# Side chains at a nanobody interface with a DUF488 protein

The target is a bacterial protein of the DUF488 family. The site combines two helices, an early strand and neighbouring loops, with hydrophobic side chains set among several aspartates.

Target sequence: MMGRMVALARVYDEVTDAGALRVLVDRLWPRGVRRDDPRVGQWLPEVAPSNELRRWYGHRAEEYDEFARRYAQELADGDARIAFHRLAALAHAEPVTLVTATREVDLSHLTVLAGLLDARDDA

Starting nanobody (VHH) sequence: EVQLVESGGGLVQPGRSLTLSCAASGSSIRFIKLGWYRQAPGKQRELVAIIQRRSIDYADSVKGRFTISRDNAKNSIYLQMNSLRPEDTALYYCARISFTKKGNNYWGQGTQVTVSS

Co-folded model of the target and the binder:
């Protein structure tokens, strides 16, 4: 199996991915986390969903498919596209863990990013 | 919320093959981690195979015999089970697997596979 698999983590959870490059992909900085906190690693806020999309989605499971479609479109253009290409380059070069403050990682934008990164390597 | 429905179980002789299907509804499987678990009588439920888009992993006991696959157009995953043995007898569950250890898994109702002469 050849692929660039990323791991997903919540910033507040115990670090279990020793050696991976951690990339915080939230637009807003996590509450209660110092700017030098090693759990964050690099901060790439430009890859996060727009504030409008984030507020609309609200992590409602029934809206996930539409969220994923609109988010993928945001990642195809502008600053988000540039940021996504930077993220893809990082993930190609080394093991990466995507990090978020969101409680429901499985309903978060991280899952969309992971799927899009996987598809690029598959293409 | 994703709903998972397994099918394809049955009674088969040792050495034969069987394909299990898991149809998902309520959400696309494109961006979620899915897999198969099984539970034999008197035993704990155990992982059989995991698939995220292209990343695949298997339990040691089934490597080389079982193949998990995904069909996004049918919103389904499959488990091709070859060279079946009596110890593969179990209730097989399709699962949406959390990306984190704290998250909840979701399970289908299961499909019975019985390998017997």
């Amino acid at each position: 199996m050849m692929g660039r698999m990323v791991a997903l983590a919540r910033v507040y959870d115990e670090v279990t991915d020793a050696g991976a490059l951690r990339v915080l992909v939230d637009r807003l900085w996590p509450r209660g986390v110092r700017r030098d906190d090693p759990r964050v690693g690099q901060w790439l806020p430009e890859v996060a969903p727009s504030n409008e999309l984030r507020r609309w989605y609200g992590h409602r499971a029934e809206e996930y498919d539409e969220f994923a479609r609109r988010y993928a479109q945001e990642l195809a253009d502008g600053d988000a596209r540039i940021a996504f290409h930077r993220l893809a380059a990082l993930a190609h070069a080394e093991p990466v863990t995507l990090v978020t403050a969101t409680r429901e990682v499985d309903l978060s934008h991280l899952t969309v990013l992971a799927g899009l990164l996987d598809a690029r390597d598959d293409a | 919320e994703v709903q998972l429905v397994e099918s394809g179980g049955g009674l088969v002789q040792p050495g034969r093959s069987l394909t299990l299907s898991c149809a998902a509804s309520g959400s696309s499987i494109r961006f979620i981690k899915l897999g198969w678990y099984r539970q034999a009588p008197g035993k704990q439920r155990e992982l059989v195979a995991i698939i995220q888009r292209r990343s695949i992993d298997y339990a040691d006991s089934v490597k080389g015999r079982f193949t998990i696959s995904r069909d996004n157009a049918k919103n389904s995953i499959y488990l091709q089970m070859n060279s079946l043995r009596p110890e593969d007898t179990a209730l097989y569950y399709c699962a949406r697997i959390s990306f984190t250890k704290k998250g909840n898994n979701y399970w289908g109702q299961g499909t019975q596979v019985t390998v017997s002469s």

Numbering runs sequentially along each chain and follows no antibody scheme. The binder uses all three of its recognition loops. CDR1 lies across the target helices carrying Y64 and V112, CDR2 reaches target M5 and D118, and CDR3 runs past target L8, D13 and D106.

Every structure and binding effect here is inferred by computation, and none has been measured. Each step makes a mutation in the running best, which changes only when a mutation is carried forward.

## The flanks, in CDR3 and CDR2

What verdict would you give G103R, in CDR3, for binding the target?

Prediction: Unfavourable; computed binding goes down. G103 only grazes target D106, and an arginine nearby might seem a natural partner for that acid. Yet the variant cannot be placed reliably on the target. The loop may need glycine's small size or backbone freedom, and G103 stays.

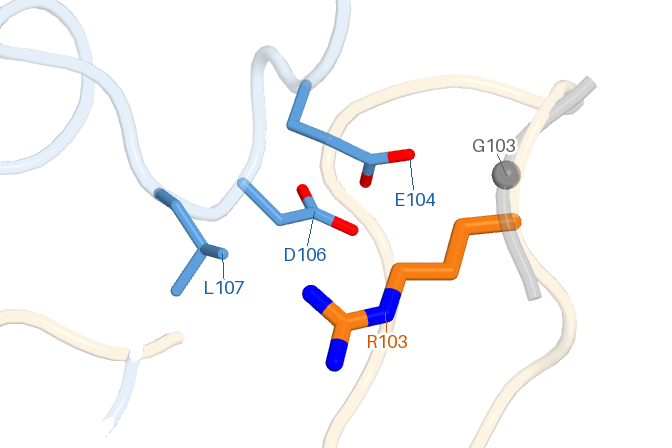
G103R near target E104, D106 and L107, with the old side chain in gray, the new one in orange and target residues in blue. These views use one predicted model apiece and draw its polar contacts as dashes; a bond that most other predictions lack is treated as absent in the text.

If we swap in R54F, in CDR2, does the binder hold onto the target any differently?

Prediction: Yes, it is expected to lose hold. R54 forms salt bridges with target D121 and D122, and its backbone hydrogen-bonds to target D118. The variant's position is uncertain, but an uncharged, oily ring is plausibly a poor match for this acidic stretch.

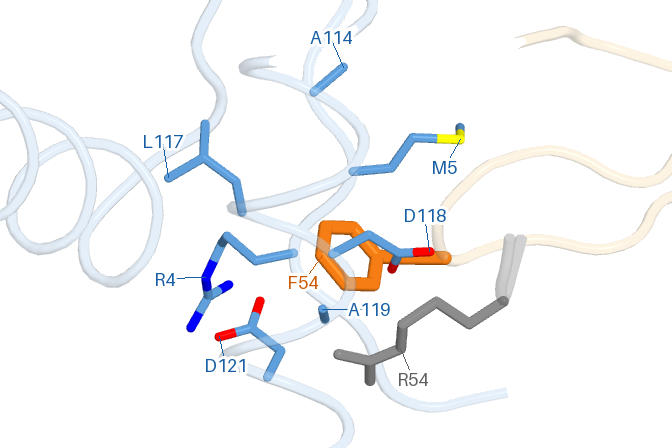
R54F laid onto the earlier design's pose, with target residues including D118, A119 and D121.

## The hydrophobic surface

What does F31L, in CDR1, do to the binder's affinity for the target?

Prediction: It lowers the modelled affinity. F31 spans both target helices, touching Y64 and A68 on one and T111, V112, G115 and L116 on the other. No dependable complex emerges with leucine, which is also hydrophobic but may cover too little of this surface.

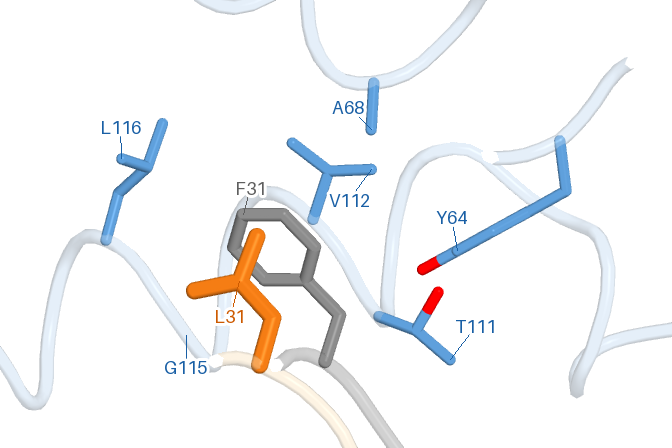
F31L among target Y64, A68, T111, V112, G115 and L116.

Following F99L, in CDR3, how does the binder compare with the running best?

Prediction: It is computed to bind far worse. F99 rests its ring against target L8 and T111 while its backbone hydrogen-bonds to target D106. Leucine offers the same backbone groups, yet the variant finds no clear placement, suggesting that the broad, flat ring matters.

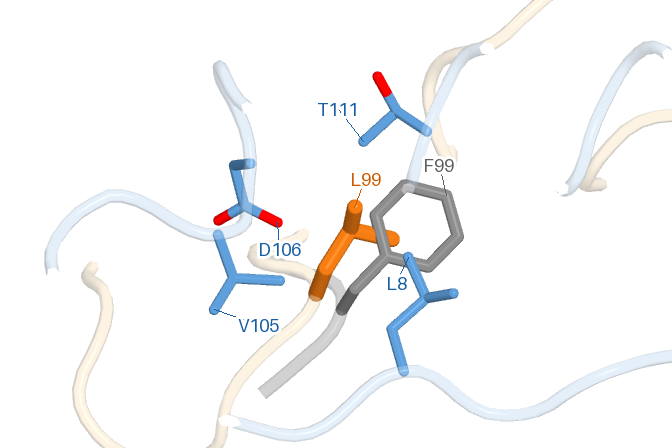
F99L superimposed on the earlier design's pose, beside target L8, V105, D106 and T111.

Suppose F99K were introduced instead. What would happen to binding?

Prediction: It would probably weaken. A flexible, charged chain replaces the ring beside target L8 and T111, and the binding geometry again becomes uncertain. Burying a charge there is likely costly, although the contacts do not explain why lysine fares less badly than leucine.

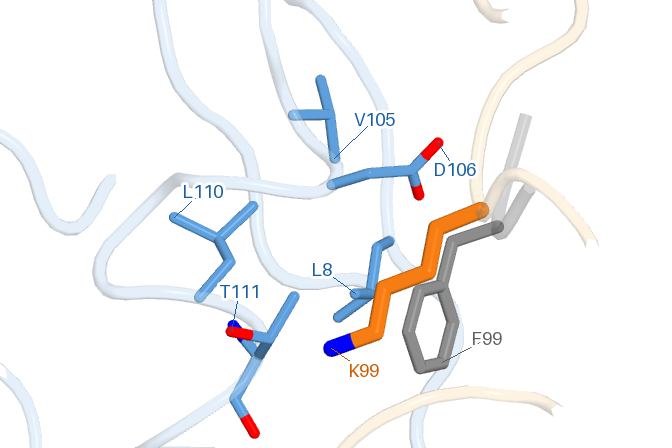
F99K laid onto the earlier design's pose, near target L8, V105, D106, L110 and T111.

## Along CDR1

Is the S28N variant a stronger or weaker binder than the running best?

Prediction: Weaker. S28 hydrogen-bonds to target D65 through its backbone, so its side chain might look free to change. With asparagine, however, there is no trustworthy pose to inspect. Perhaps the smaller serine helps the loop present that backbone.

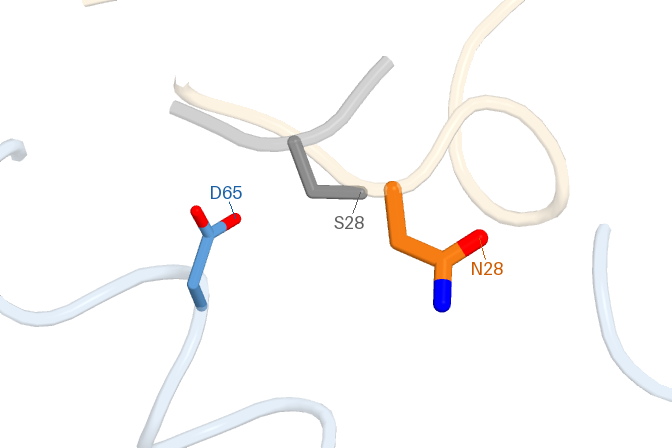
S28N beside target D65.

What verdict would you give I32H for binding the target?

Prediction: Favourable; computed binding goes up. I32 has no consistent partner, whereas histidine lies against target Y64, plausibly a good pairing of rings. The binder also shifts: F31 leaves target G115, and R53 trades packing against target D118 for a backbone hydrogen bond to it. The benefit may lie partly in this repositioning. I32H is carried forward.

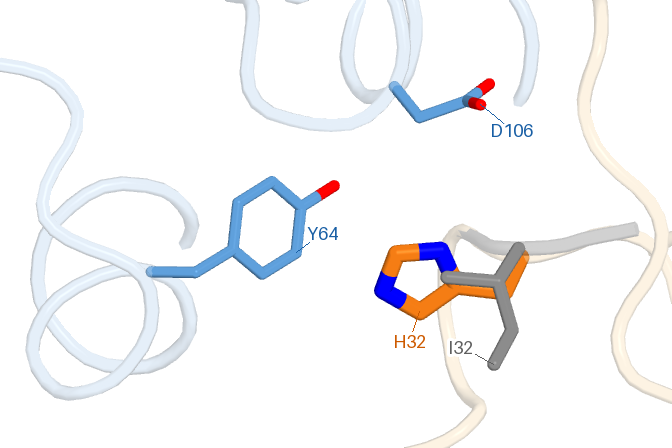
I32H with target Y64 and D106.

## CDR2 and the helix end

If we swap in R53K, does the binder hold onto the target any differently?

Prediction: Not really; modelled binding is about the same. Like arginine, lysine touches target G115 and hydrogen-bonds through its backbone to target D118. Arginine's guanidinium tip appears to add nothing special, and the mutation is not kept.

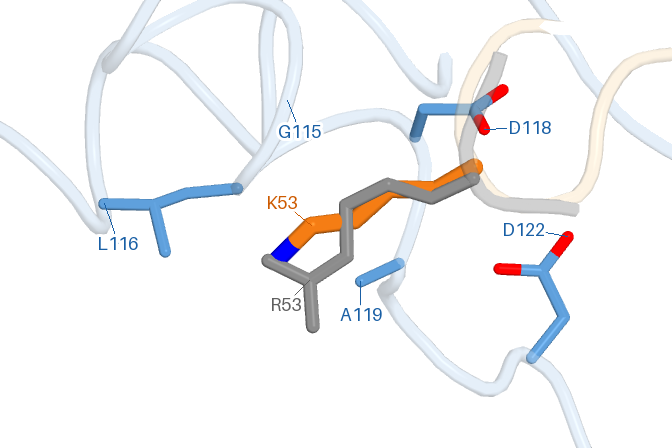
R53K near target G115, L116, D118, A119 and D122.

What does Q52K do to the binder's affinity?

Prediction: It lowers the expected affinity sharply. Q52 sits against target M5, which lysine hardly reaches, and the binder's R53 loses its backbone hydrogen bond to target D118. Even near an acidic patch, added positive charge seems unable to make up for a poorer fit.

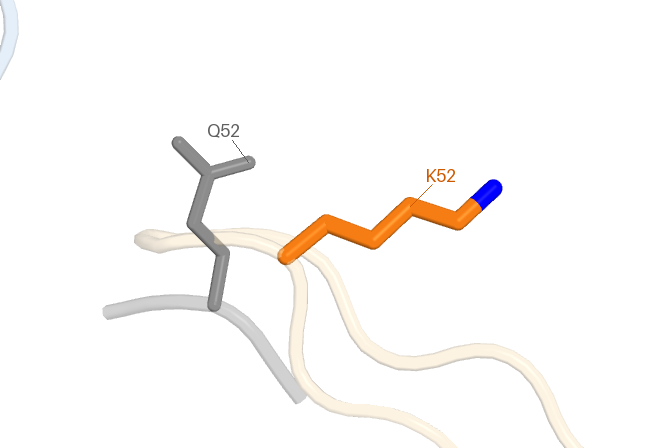
Q52K with the old binder laid onto the new pose and no target residue close enough to be drawn.

## Along CDR3

Following N104S, how does the binder compare with the running best?

Prediction: It is computed to bind comparably. Asparagine and serine both merely brush target D106, so there is probably little to gain or lose by exchanging these small polar groups. N104 stays.

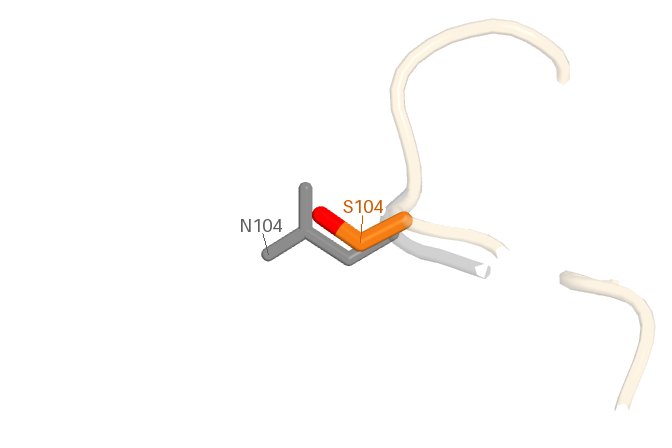
N104S, with no target residue near enough to be shown.

Suppose S98D were introduced. What would happen to binding?

Prediction: It would probably weaken greatly. S98 hydrogen-bonds to target D106, and the variant has no convincing bound arrangement. The likely reason is that aspartate removes a hydrogen-bond donor and sets one negative charge against another.

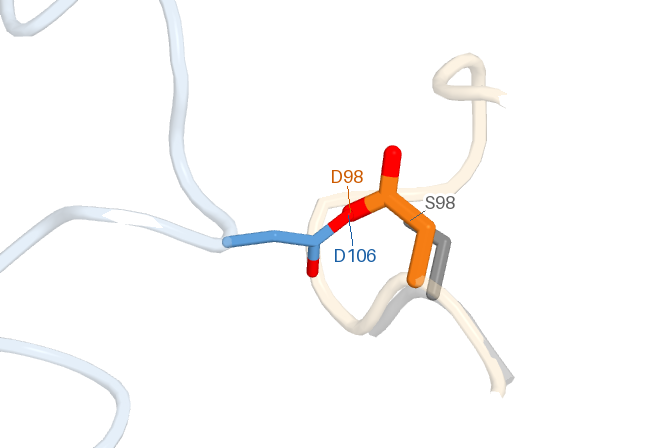
S98D superimposed on the earlier design's pose, beside target D106.

Is the F99Y variant a stronger or weaker binder than the running best?

Prediction: Stronger. Tyrosine preserves the ring's contacts with target L8 and T111 and the backbone hydrogen bond to target D106. Elsewhere, binder R53 gains packing against target D118. The added hydroxyl shows no hydrogen bond of its own, so the contacts do not fully explain the gain. F99Y joins I32H in the running best.

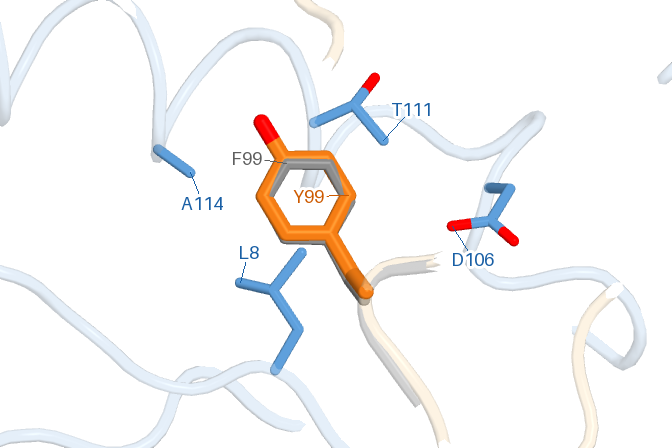
F99Y with target L8, D106, T111 and A114.

What verdict would you give Y99L for binding the target?

Prediction: Very unfavourable; computed binding falls steeply. Without the ring against target L8 and T111, the complex can no longer be modelled with confidence. This echoes F99L and suggests that hydrophobic character alone is insufficient here.

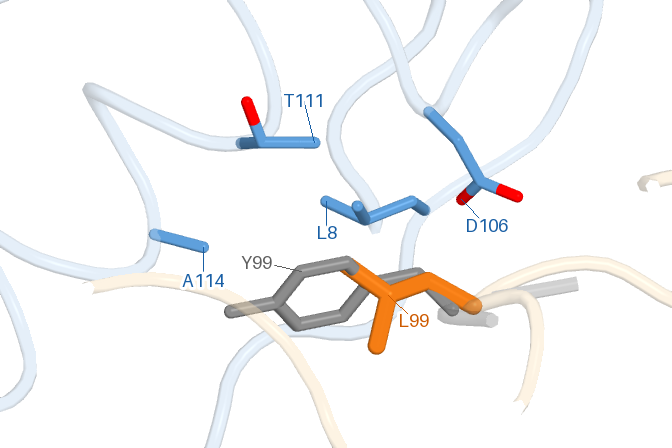
Y99L near target L8, D106, T111 and A114.

## Across the helical face

If we swap in R54S, in CDR2, does the binder hold onto the target any differently?

Prediction: Not really; its expected hold is much as before. In the running best, R54 forms a salt bridge with target D121 and hydrogen-bonds to the backbone of target A119 and R120. Serine gives these up, but keeps the backbone bond to target D118 and adds hydrogen bonds to that residue's backbone and side chain. These may compensate in a way that phenylalanine's ring cannot. R54 stays.

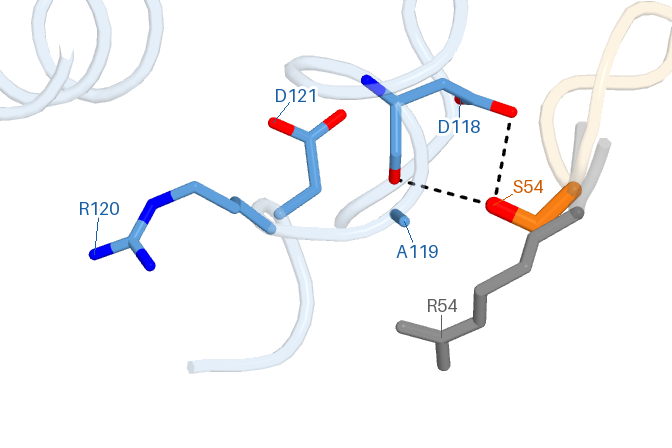
R54S beside target D118, A119, R120 and D121.

What does F31M, in CDR1, do to the binder's affinity?

Prediction: It lowers the modelled affinity. Methionine retains target V112 and L116 but loses A68 on the other helix, while packing against target D118 passes from binder R53 to R54. Together with F31L, this suggests that the ring bridges the helices better than an aliphatic chain does.

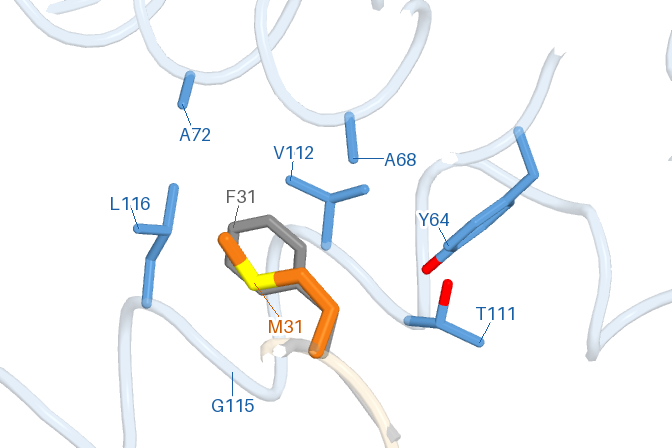
F31M among target residues including Y64, A68, V112 and L116.

Following Y99V, in CDR3, how does the binder compare with the running best?

Prediction: It is computed to bind worse. Valine keeps target L8 and the backbone bond to target D106, but exchanges target T111 for V105. The binder shifts, so that S28 loses its bond to target D65, F31 moves from target A68 and L116 to Y64 and G115, and H32 meets target D106. A short side chain in CDR3 thus appears to unsettle CDR1 as well.

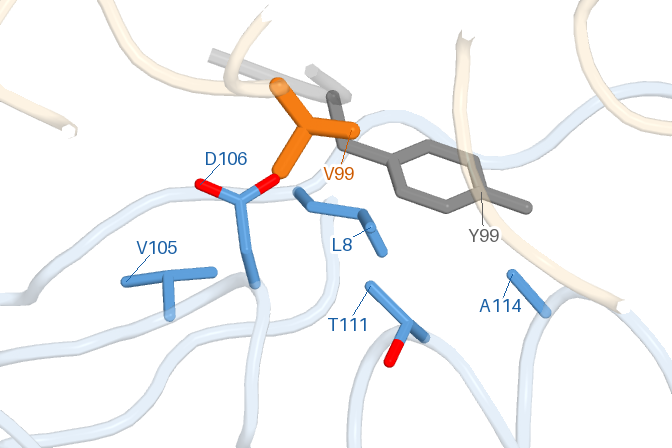
Y99V with target L8, V105, D106, T111 and A114.

## Between helix and strand

Suppose Q52H were introduced into CDR2. What would happen to binding?

Prediction: It would probably weaken a great deal. Glutamine touches both M5 and D118 of the target, while histidine keeps only M5. Binder R53 gains target M5 but loses A119 and its backbone bond to D118, and binder F31 trades target L116 for T111 and G115. Q52K breaks the same bond, suggesting that glutamine helps seat this loop.

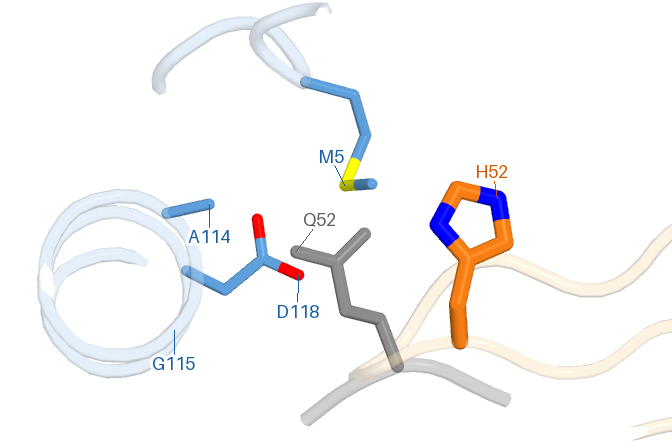
Q52H near target M5, A114, G115 and D118.

Is the R53G variant, also in CDR2, a stronger or weaker binder than the running best?

Prediction: Stronger. Glycine gives up arginine's packing against target D118 and A119 and only skims G115 and D118. Backbone hydrogen bonds from binder positions 53, 54 and 55 to target D118 are lost too. In return, binder Q52 hydrogen-bonds to target D118 and the backbone of V6, and binder F31 gains target T111. A smaller, more flexible neighbour may let the glutamine settle into place. R53G is carried forward.

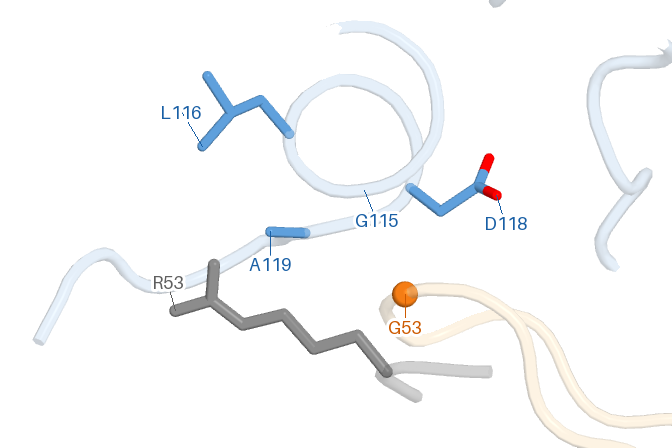
R53G beside target G115, L116, D118 and A119.

What verdict would you give Y99E, in CDR3, for binding the target?

Prediction: Very unfavourable; computed binding drops markedly. Glutamate keeps target L8 and the backbone bond to D106, and even forms a salt bridge with target R4, but it loses T111 and A114. As the binder shifts, its Q52 leaves target M5 for R4 and loses its hydrogen bonds to V6 and D118. The new charge pair apparently cannot repay those losses, and Y99 stays.

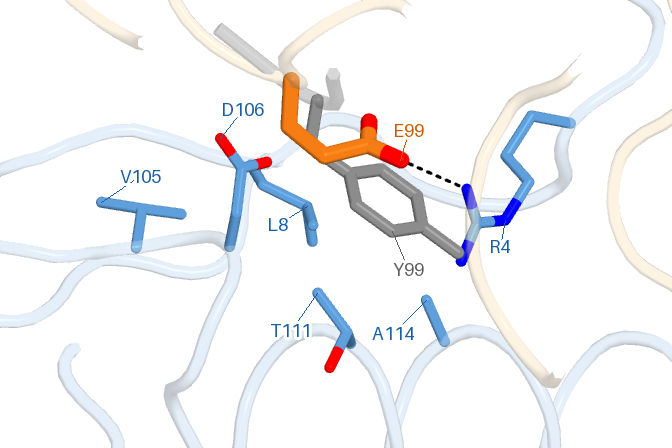
Y99E with target R4, L8, V105, D106, T111 and A114.

## The whole interface

The best design overall is I32H+R53G+F99Y. It is predicted to bind far better than the start, and its interface is modelled with confidence.

Final sequence: EVQLVESGGGLVQPGRSLTLSCAASGSSIRFHKLGWYRQAPGKQRELVAIIQGRSIDYADSVKGRFTISRDNAKNSIYLQMNSLRPEDTALYYCARISYTKKGNNYWGQGTQVTVSS

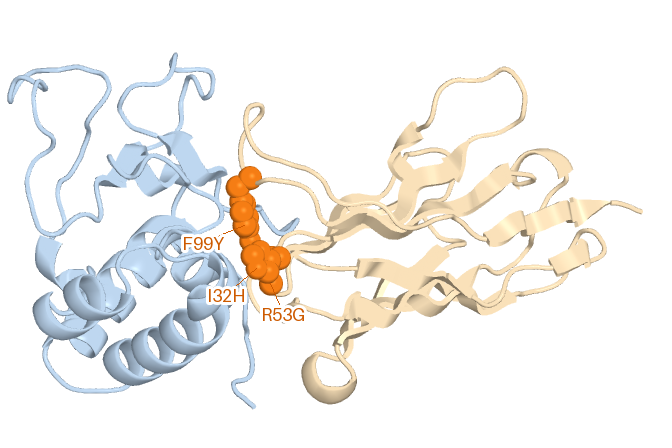
The final complex, with the target in pale blue, the binder in pale orange and the side chains that differ from the start as orange spheres.

So what does this target want from a binder? The predictions favour aromatic rings on its hydrophobic surface: F31 across target A68, T111, V112 and L116, H32 against target Y64, and Y99 against target L8, T111 and A114. They disfavour leucine or methionine at binder position 31, and the aliphatic and charged replacements tried at 99.

Around those rings, they favour neutral polar groups that meet the target's aspartates: S98 at target D106, S28 with its backbone at target D65, and Q52 linking target V6 and D118. Glycine is preferred to arginine at binder positions 53 and 103. Position 54 accepts arginine or serine, and position 104 asparagine or serine.

The predictions advise against an acid at binder position 98, asparagine at 28, phenylalanine at 54, and lysine or histidine at 52. Although binder K102 keeps a salt bridge with target D13, no step that adds a positive charge improves predicted binding. Acidic as this site is, the predictions favour ring packing and well-placed hydrogen bonds over extra charge.